Side-chain choices in a minibinder against a Thermococcus HEPN protein

The starting design is a 64-residue minibinder that lays two helices across a helical surface and neighbouring loops of its target, a HEPN domain-containing protein from Thermococcus.

Target sequence: MSYKEWLKKAEKDLILSRLSLSEGIYDYAAFHAQQCAEKALKAFLVWSSKPIKKTHDIGELIILCSQIDGEFMELFELDVDLLTAYAVEARYPTLHEPDREEAERAIELAEIALSFVKSKITSP

Starting design: MTREEQIQALRERIARLRLRLGQSQQYEAELPPGETEADGDMRFLIDFLQRHIAVDEARLAALQ

Predicted starting complex, target first:
Amino acid sequence: MSYKEWLKKAEKDLILSRLSLSEGIYDYAAFHAQQCAEKALKAFLVWSSKPIKKTHDIGELIILCSQIDGEFMELFELDVDLLTAYAVEARYPTLHEPDREEAERAIELAEIALSFVKSKITSP
Amino acid sequence: MTREEQIQALRERIARLRLRLGQSQQYEAELPPGETEADGDMRFLIDFLQRHIAVDEARLAALQ
Repeated sequence: MSYKEWLKKAEKDLILSRLSLSEGIYDYAAFHAQQCAEKALKAFLVWSSKPIKKTHDIGELIILCSQIDGEFMELFELDVDLLTAYAVEARYPTLHEPDREEAERAIELAEIALSFVKSKITSP
Repeated sequence: MTREEQIQALRERIARLRLRLGQSQQYEAELPPGETEADGDMRFLIDFLQRHIAVDEARLAALQ
């Protein structure tokens, strides 16, 4: 799968996260926000000719990207890796359910990750 | 953000993370006898939340 296909799927997850937020479905909003960030970071790895790991751990993906471009550590400083927990929690109906503020923040983090990746790919 | 706003934001985040940690720990403790978390998701989540709480506690201590 090309890096452009990864970015396209990341953008679809962002659309779904925003739609879920507008419908008051906050757990799905946060889940799709995590999926957006995951796919965006994987797109950067593919663009950089690096292998992709089967992982939902955003922190692990940030570390891998930072080995190519150290500025990716900024995503850690912005706590983008906190998205990881939402993907895991979403698999278990009795676990944490995000409120509206948490869903909004999750979307903001996904937007940061996606925009950051896009800027790196388009500004070599 | 002011120092006071940073402190308040960290306190609120730590509180939310502690609630999520408690829910995950309760889920693990309430698993039926003889059953284990096969894919390790719950153990991963508990460790993840504990690490992030520790980081935020350290950030909070540095601001105080």

The binder's first helix presents R13, R16 and R20 to acidic target residues. Its second sets F44, L45 and F48 against the surface around target T84, A85 and V88, with D41 beside target R91 and Y92. Every structure and every change in binding here is computed, not measured.

Each step mutates the template, the best design so far. All mutations are in the binder, and residues of the target are labelled as such.

1. R13 forms a salt bridge with target D79, and L49 grazes target A85. What do R13->D and L49->E do together? Result: The pair is predicted to be tolerated, and the template stays. D13 has no stable partner, and E49 lies near the like charge of target E89. A new contact between A38 and target Y92 may compensate, but the contacts do not fully explain the tolerance.

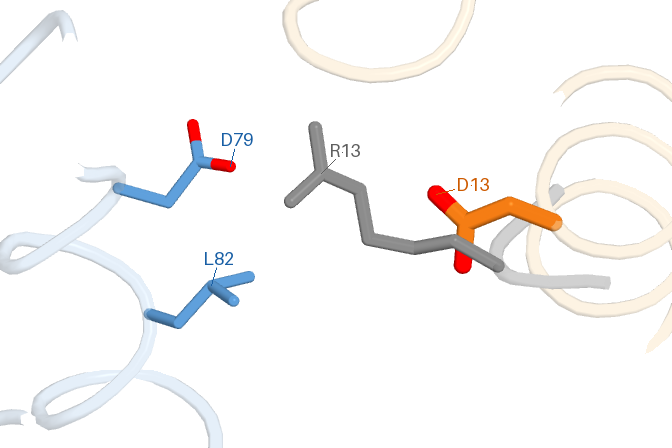
R13->D beside target D79 and L82, with the old side chain gray, the new one orange and target residues blue. Only one of the repeated predictions is pictured each time, with dashes for its possible hydrogen bonds; the text goes by what most predictions agree on, which may be fewer bonds.

2. H52, on the second helix, hydrogen-bonds to target D81 and rests against target L82. How does H52->D fare? Result: It gives a predicted loss. D52 puts a negative charge beside target D81, so repulsion probably replaces the hydrogen bond. The bridge from R59 to target D79 also disappears.

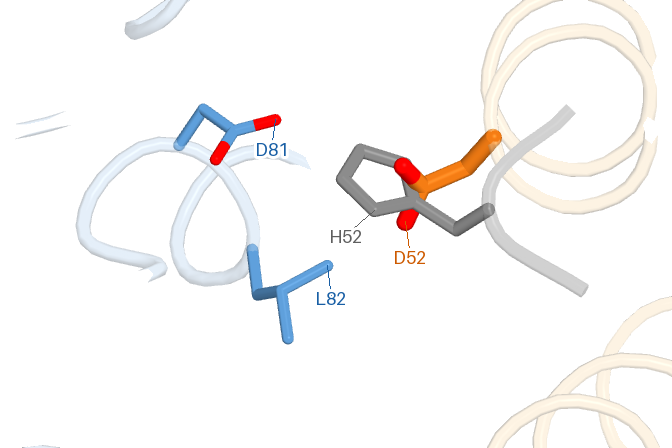
H52->D with target D81 and L82.

3. F44 covers target D57, T84 and V88. What follows from F44->L? Result: The mutation is predicted to be damaging. Of those partners, L44 keeps only target D57, suggesting that leucine, though hydrophobic, is too small to span the patch.

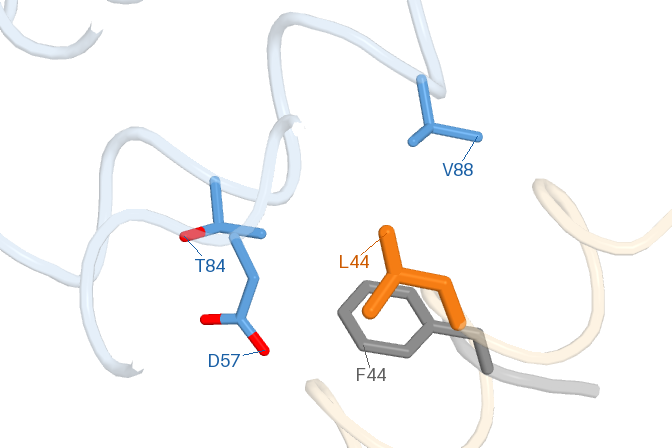
F44->L with target D57, T84 and V88.

4. D41 lies against target V88, pairs with target R91 and hydrogen-bonds to target Y92, while R59 bridges to target D79. What is the effect of D41->Y with R59->H? Result: A loss is predicted. Y41 leans on target H56 and R91 without the old polar links, and H59 makes no lasting contact. Either missing salt bridge could be responsible.

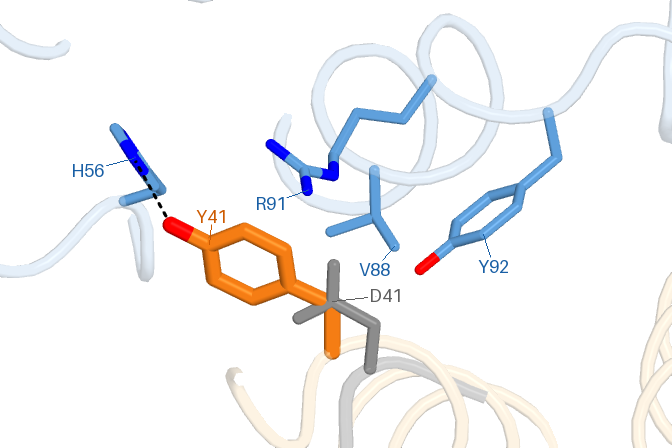
D41->Y among target H56, V88, R91 and Y92.

5. R20 touches target Y86 and H96 and bridges to target E89, and F48 covers target D81, L82, T84 and A85. What happens with R20->Y and F48->V? Result: The predicted loss is large. The binder can no longer be placed reliably, so its new contacts are unknown. Removing a charge and shrinking a well-packed side chain could both contribute.

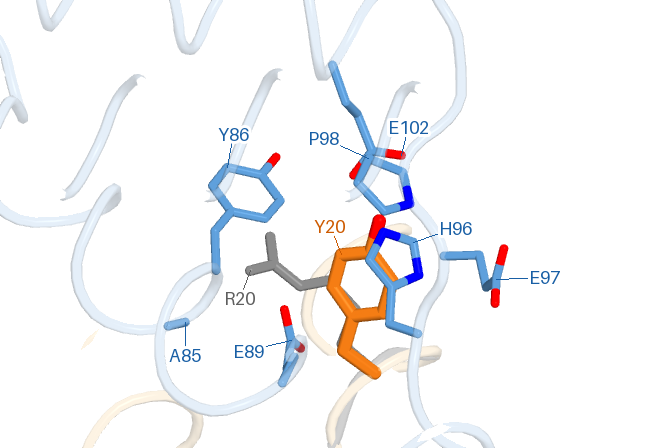
R20->Y, laid onto the template's pose, near target Y86, E89 and H96.

6. How does F44->W compare with the phenylalanine that spans target D57, T84 and V88? Result: Predicted binding is about unchanged, and the template keeps F44. W44 retains target T84 and V88, which leucine gives up, so covering these residues seems to matter more than reaching target D57.

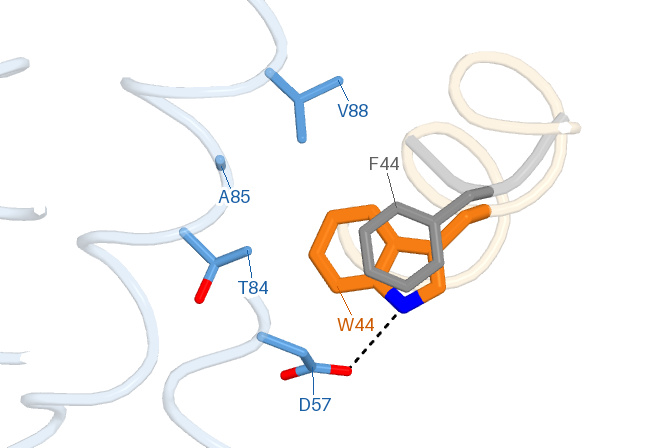
F44->W with target D57, T84, A85 and V88.

7. R16 forms salt bridges with target D99, E101 and E102, while E37 only brushes target Y92. What comes of R16->L and E37->I? Result: There is a predicted gain, and this variant becomes the template. L16 settles against target H96 and E102, I37 skims target R91 and Y92, and A38 now meets target Y92. Nonpolar packing may be worth more than salt bridges that compete with water, though neither mutation is tested alone.

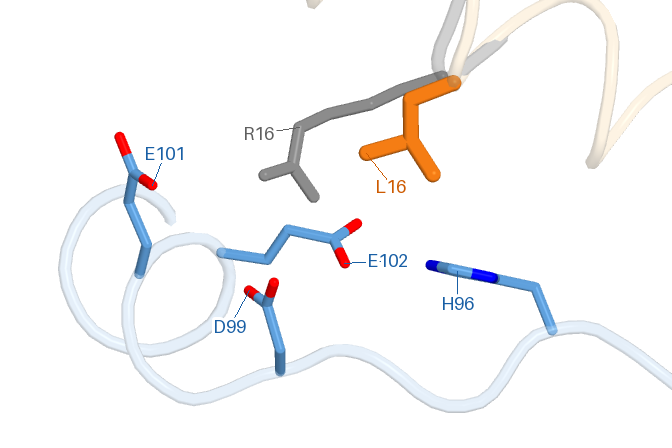
R16->L with target H96, D99, E101 and E102.

8. In this template, R13 bridges to target D79 and touches target L82, and A38 sits against target Y92. What do R13->K and A38->Y bring? Result: Together they are predicted to be damaging. K13 keeps the bridge but leaves target L82, and Y38 finds no stable contact. Lost packing at either position may be the cause.

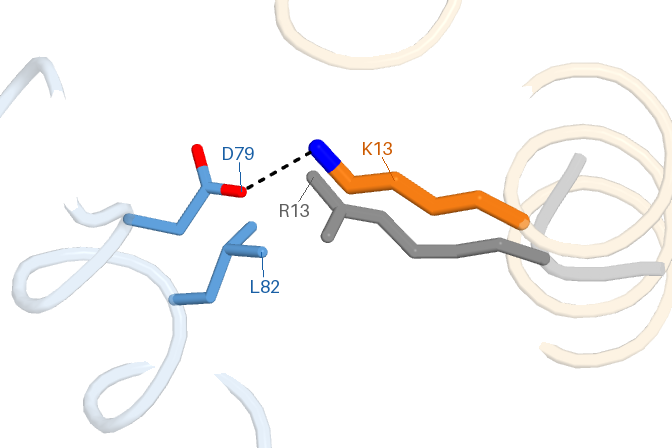
R13->K with target D79 and L82.

9. M42 rests on target Y92 and L95, and H52 engages target D81 and L82. How does the design respond to M42->F and H52->N? Result: It shows a large predicted loss. F42 keeps methionine's partners, whereas N52 hardly reaches histidine's. The missing hydrogen bond is a plausible cause, but contacts around target Y92 and H96 also shift, so the bulkier F42 may share the blame.

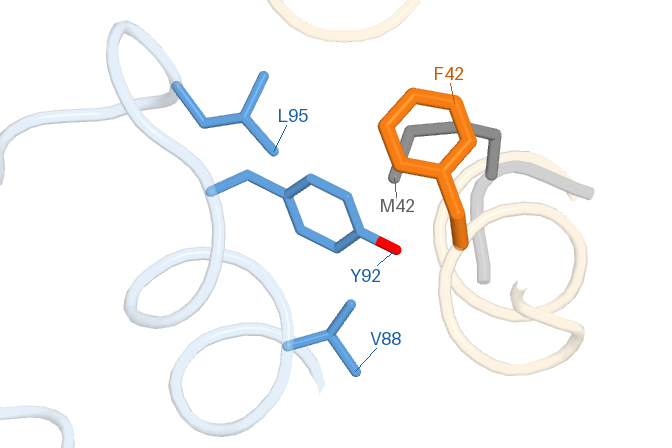
M42->F with target V88, Y92 and L95.

10. L16 lies against target H96 and E102, and R59 pairs with target D79. What is expected from L16->D with R59->Y? Result: The combination brings a predicted loss. D16 faces the like charge of target E102, and Y59 holds no partner. Both changes seem ill suited to an acidic surface, even with a new bridge from R20 to target E102.

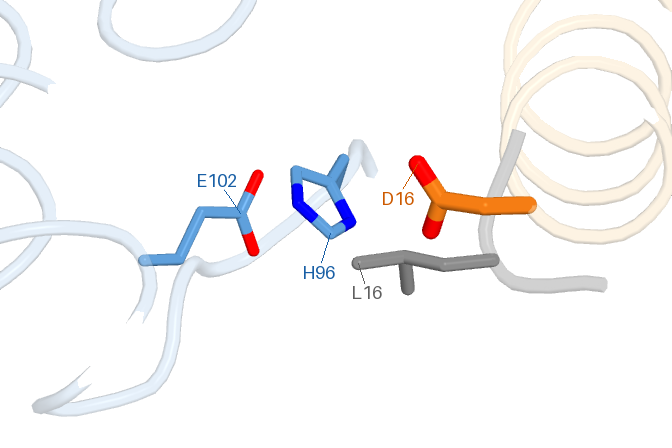
L16->D with target H96 and E102.

11. D41 makes polar links to target R91 and Y92 while touching target V88. What does D41->W do? Result: It is predicted to be highly damaging. W41 lies against target H56 and V88, but its salt bridge and hydrogen bond are gone. Aromatic bulk apparently cannot replace them, even though D39 picks up target R91.

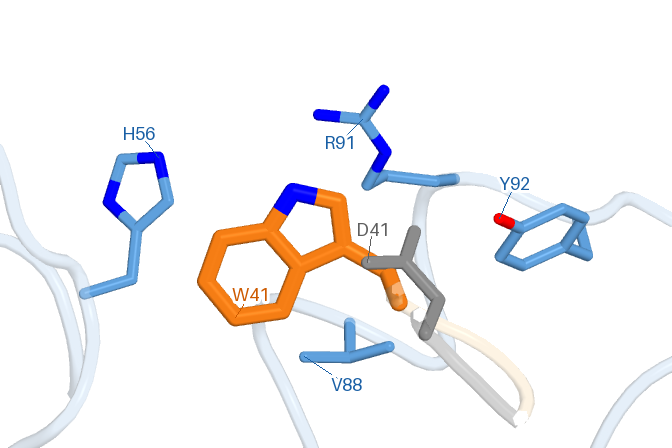
D41->W among target H56, V88, R91 and Y92.

12. Y27, on the first helix, lies against target Y92 and L95. How does Y27->T turn out? Result: A large loss is predicted. T27 hydrogen-bonds to target T94 and still touches target L95, but no longer reaches target Y92. The ring's packing against this loop probably outweighs the new bond.

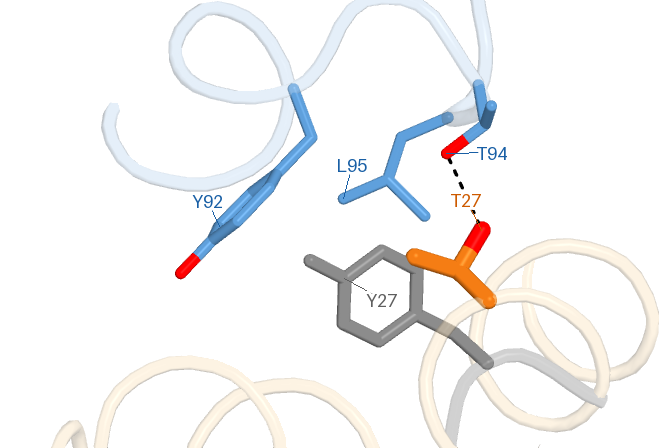
Y27->T with target Y92, T94 and L95.

13. A38 touches target Y92, and R59 bridges to target D79. What follows from A38->D and R59->A? Result: The pair is predicted to be damaging. Neither new residue stays in contact with the target, so the cost may come from the lost packing, the lost bridge or both.

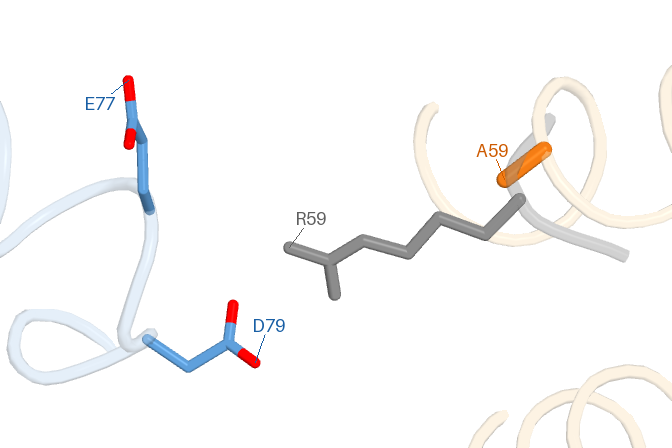
R59->A with target E77 and D79.

14. D41 still engages target V88, R91 and Y92. What does D41->Y do on its own? Result: It produces a large predicted loss. Y41 touches target R91 and Y92 without the salt bridge or hydrogen bond, again pointing to a need for the small carboxylate. The milder loss in step 4 comes on a different template, so it does not show that H59 helps.

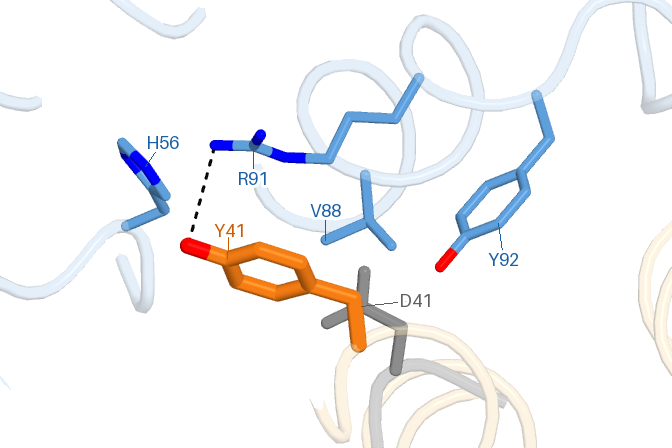
D41->Y with target H56, V88, R91 and Y92.

15. R20 lies along target Y86 and H96 and pairs with target E89. What is the effect of R20->Y alone? Result: The mutation is predicted to be highly damaging, and no reliable placement emerges. It can therefore disrupt the modelled complex without the F48->V of step 5. Arginine likely suits this site because it combines long reach, packing and positive charge.

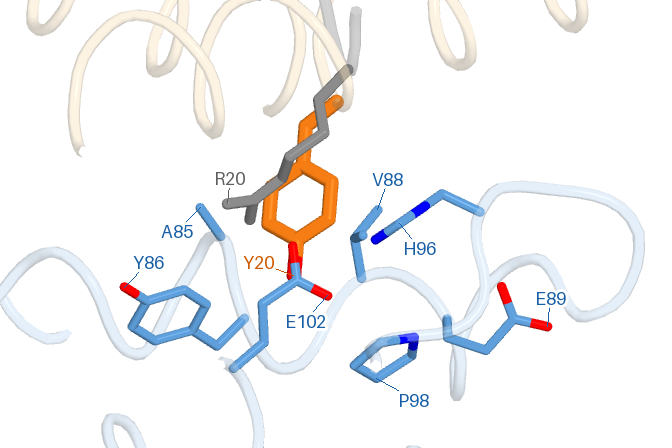
R20->Y, laid onto the template's pose, among target Y86, E89, H96 and E102.

16. L49, on the second helix, has no persistent target contact in the template. What happens with L49->F? Result: The predicted gain is large, and the variant becomes the template. F49 reaches target A85, probably filling space that leucine leaves open beside L45 and F48. If leucine contributes little, that would also fit the tolerance of E49 in step 1.

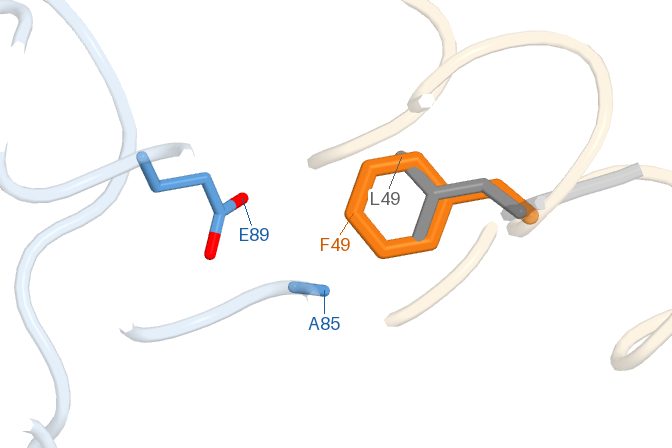
L49->F with target A85 and E89.

17. R13 bridges to target D79, while I37 only skims target R91 and Y92. How do R13->Q and I37->E fare? Result: They are predicted to be advantageous, and both are carried forward. Q13 hydrogen-bonds to target D79, and the restored E37 forms a salt bridge with target R91. That bridge may drive the gain, but the two effects are not separated.

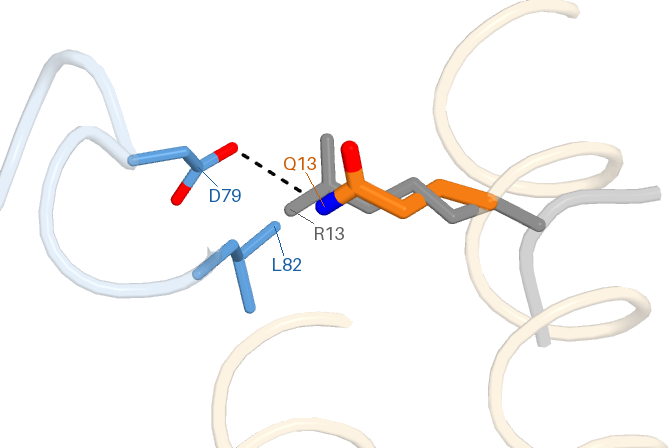
R13->Q with target D79 and L82.

The best design overall is the one from step 17: MTREEQIQALREQIALLRLRLGQSQQYEAELPPGETEADGDMRFLIDFFQRHIAVDEARLAALQ

It differs from the start by R13->Q, R16->L and L49->F, with a large predicted gain and a confidently modelled interface.

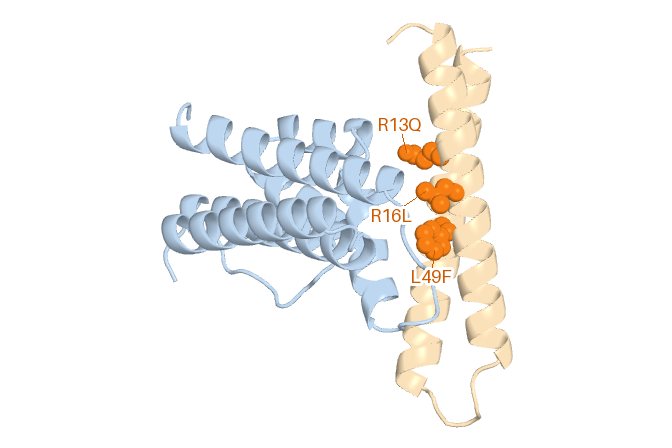
The final complex, with the target pale blue, the binder pale orange and side chains that differ from the start as orange spheres.

The predictions favor a hydrophobic, largely aromatic centre over target T84, A85 and V88: phenylalanine or tryptophan at binder position 44 and phenylalanine at 49, alongside L45 and F48, whose roles are inferred from their contacts. They also favor tyrosine at 27, which joins M42 against target Y92 and L95. The preferred polar anchors are R20 for target E89, D41 for target R91 and Y92, and H52 for target D81.

At the edges, the evidence comes only from paired mutations and leans toward Q13, L16, E37, a small A38 and a positive R59. The predictions argue against aromatic replacements at 20 or 41, smaller side chains at 27 or 44, and acidic residues at 52 and probably 16, where the target is already negatively charged.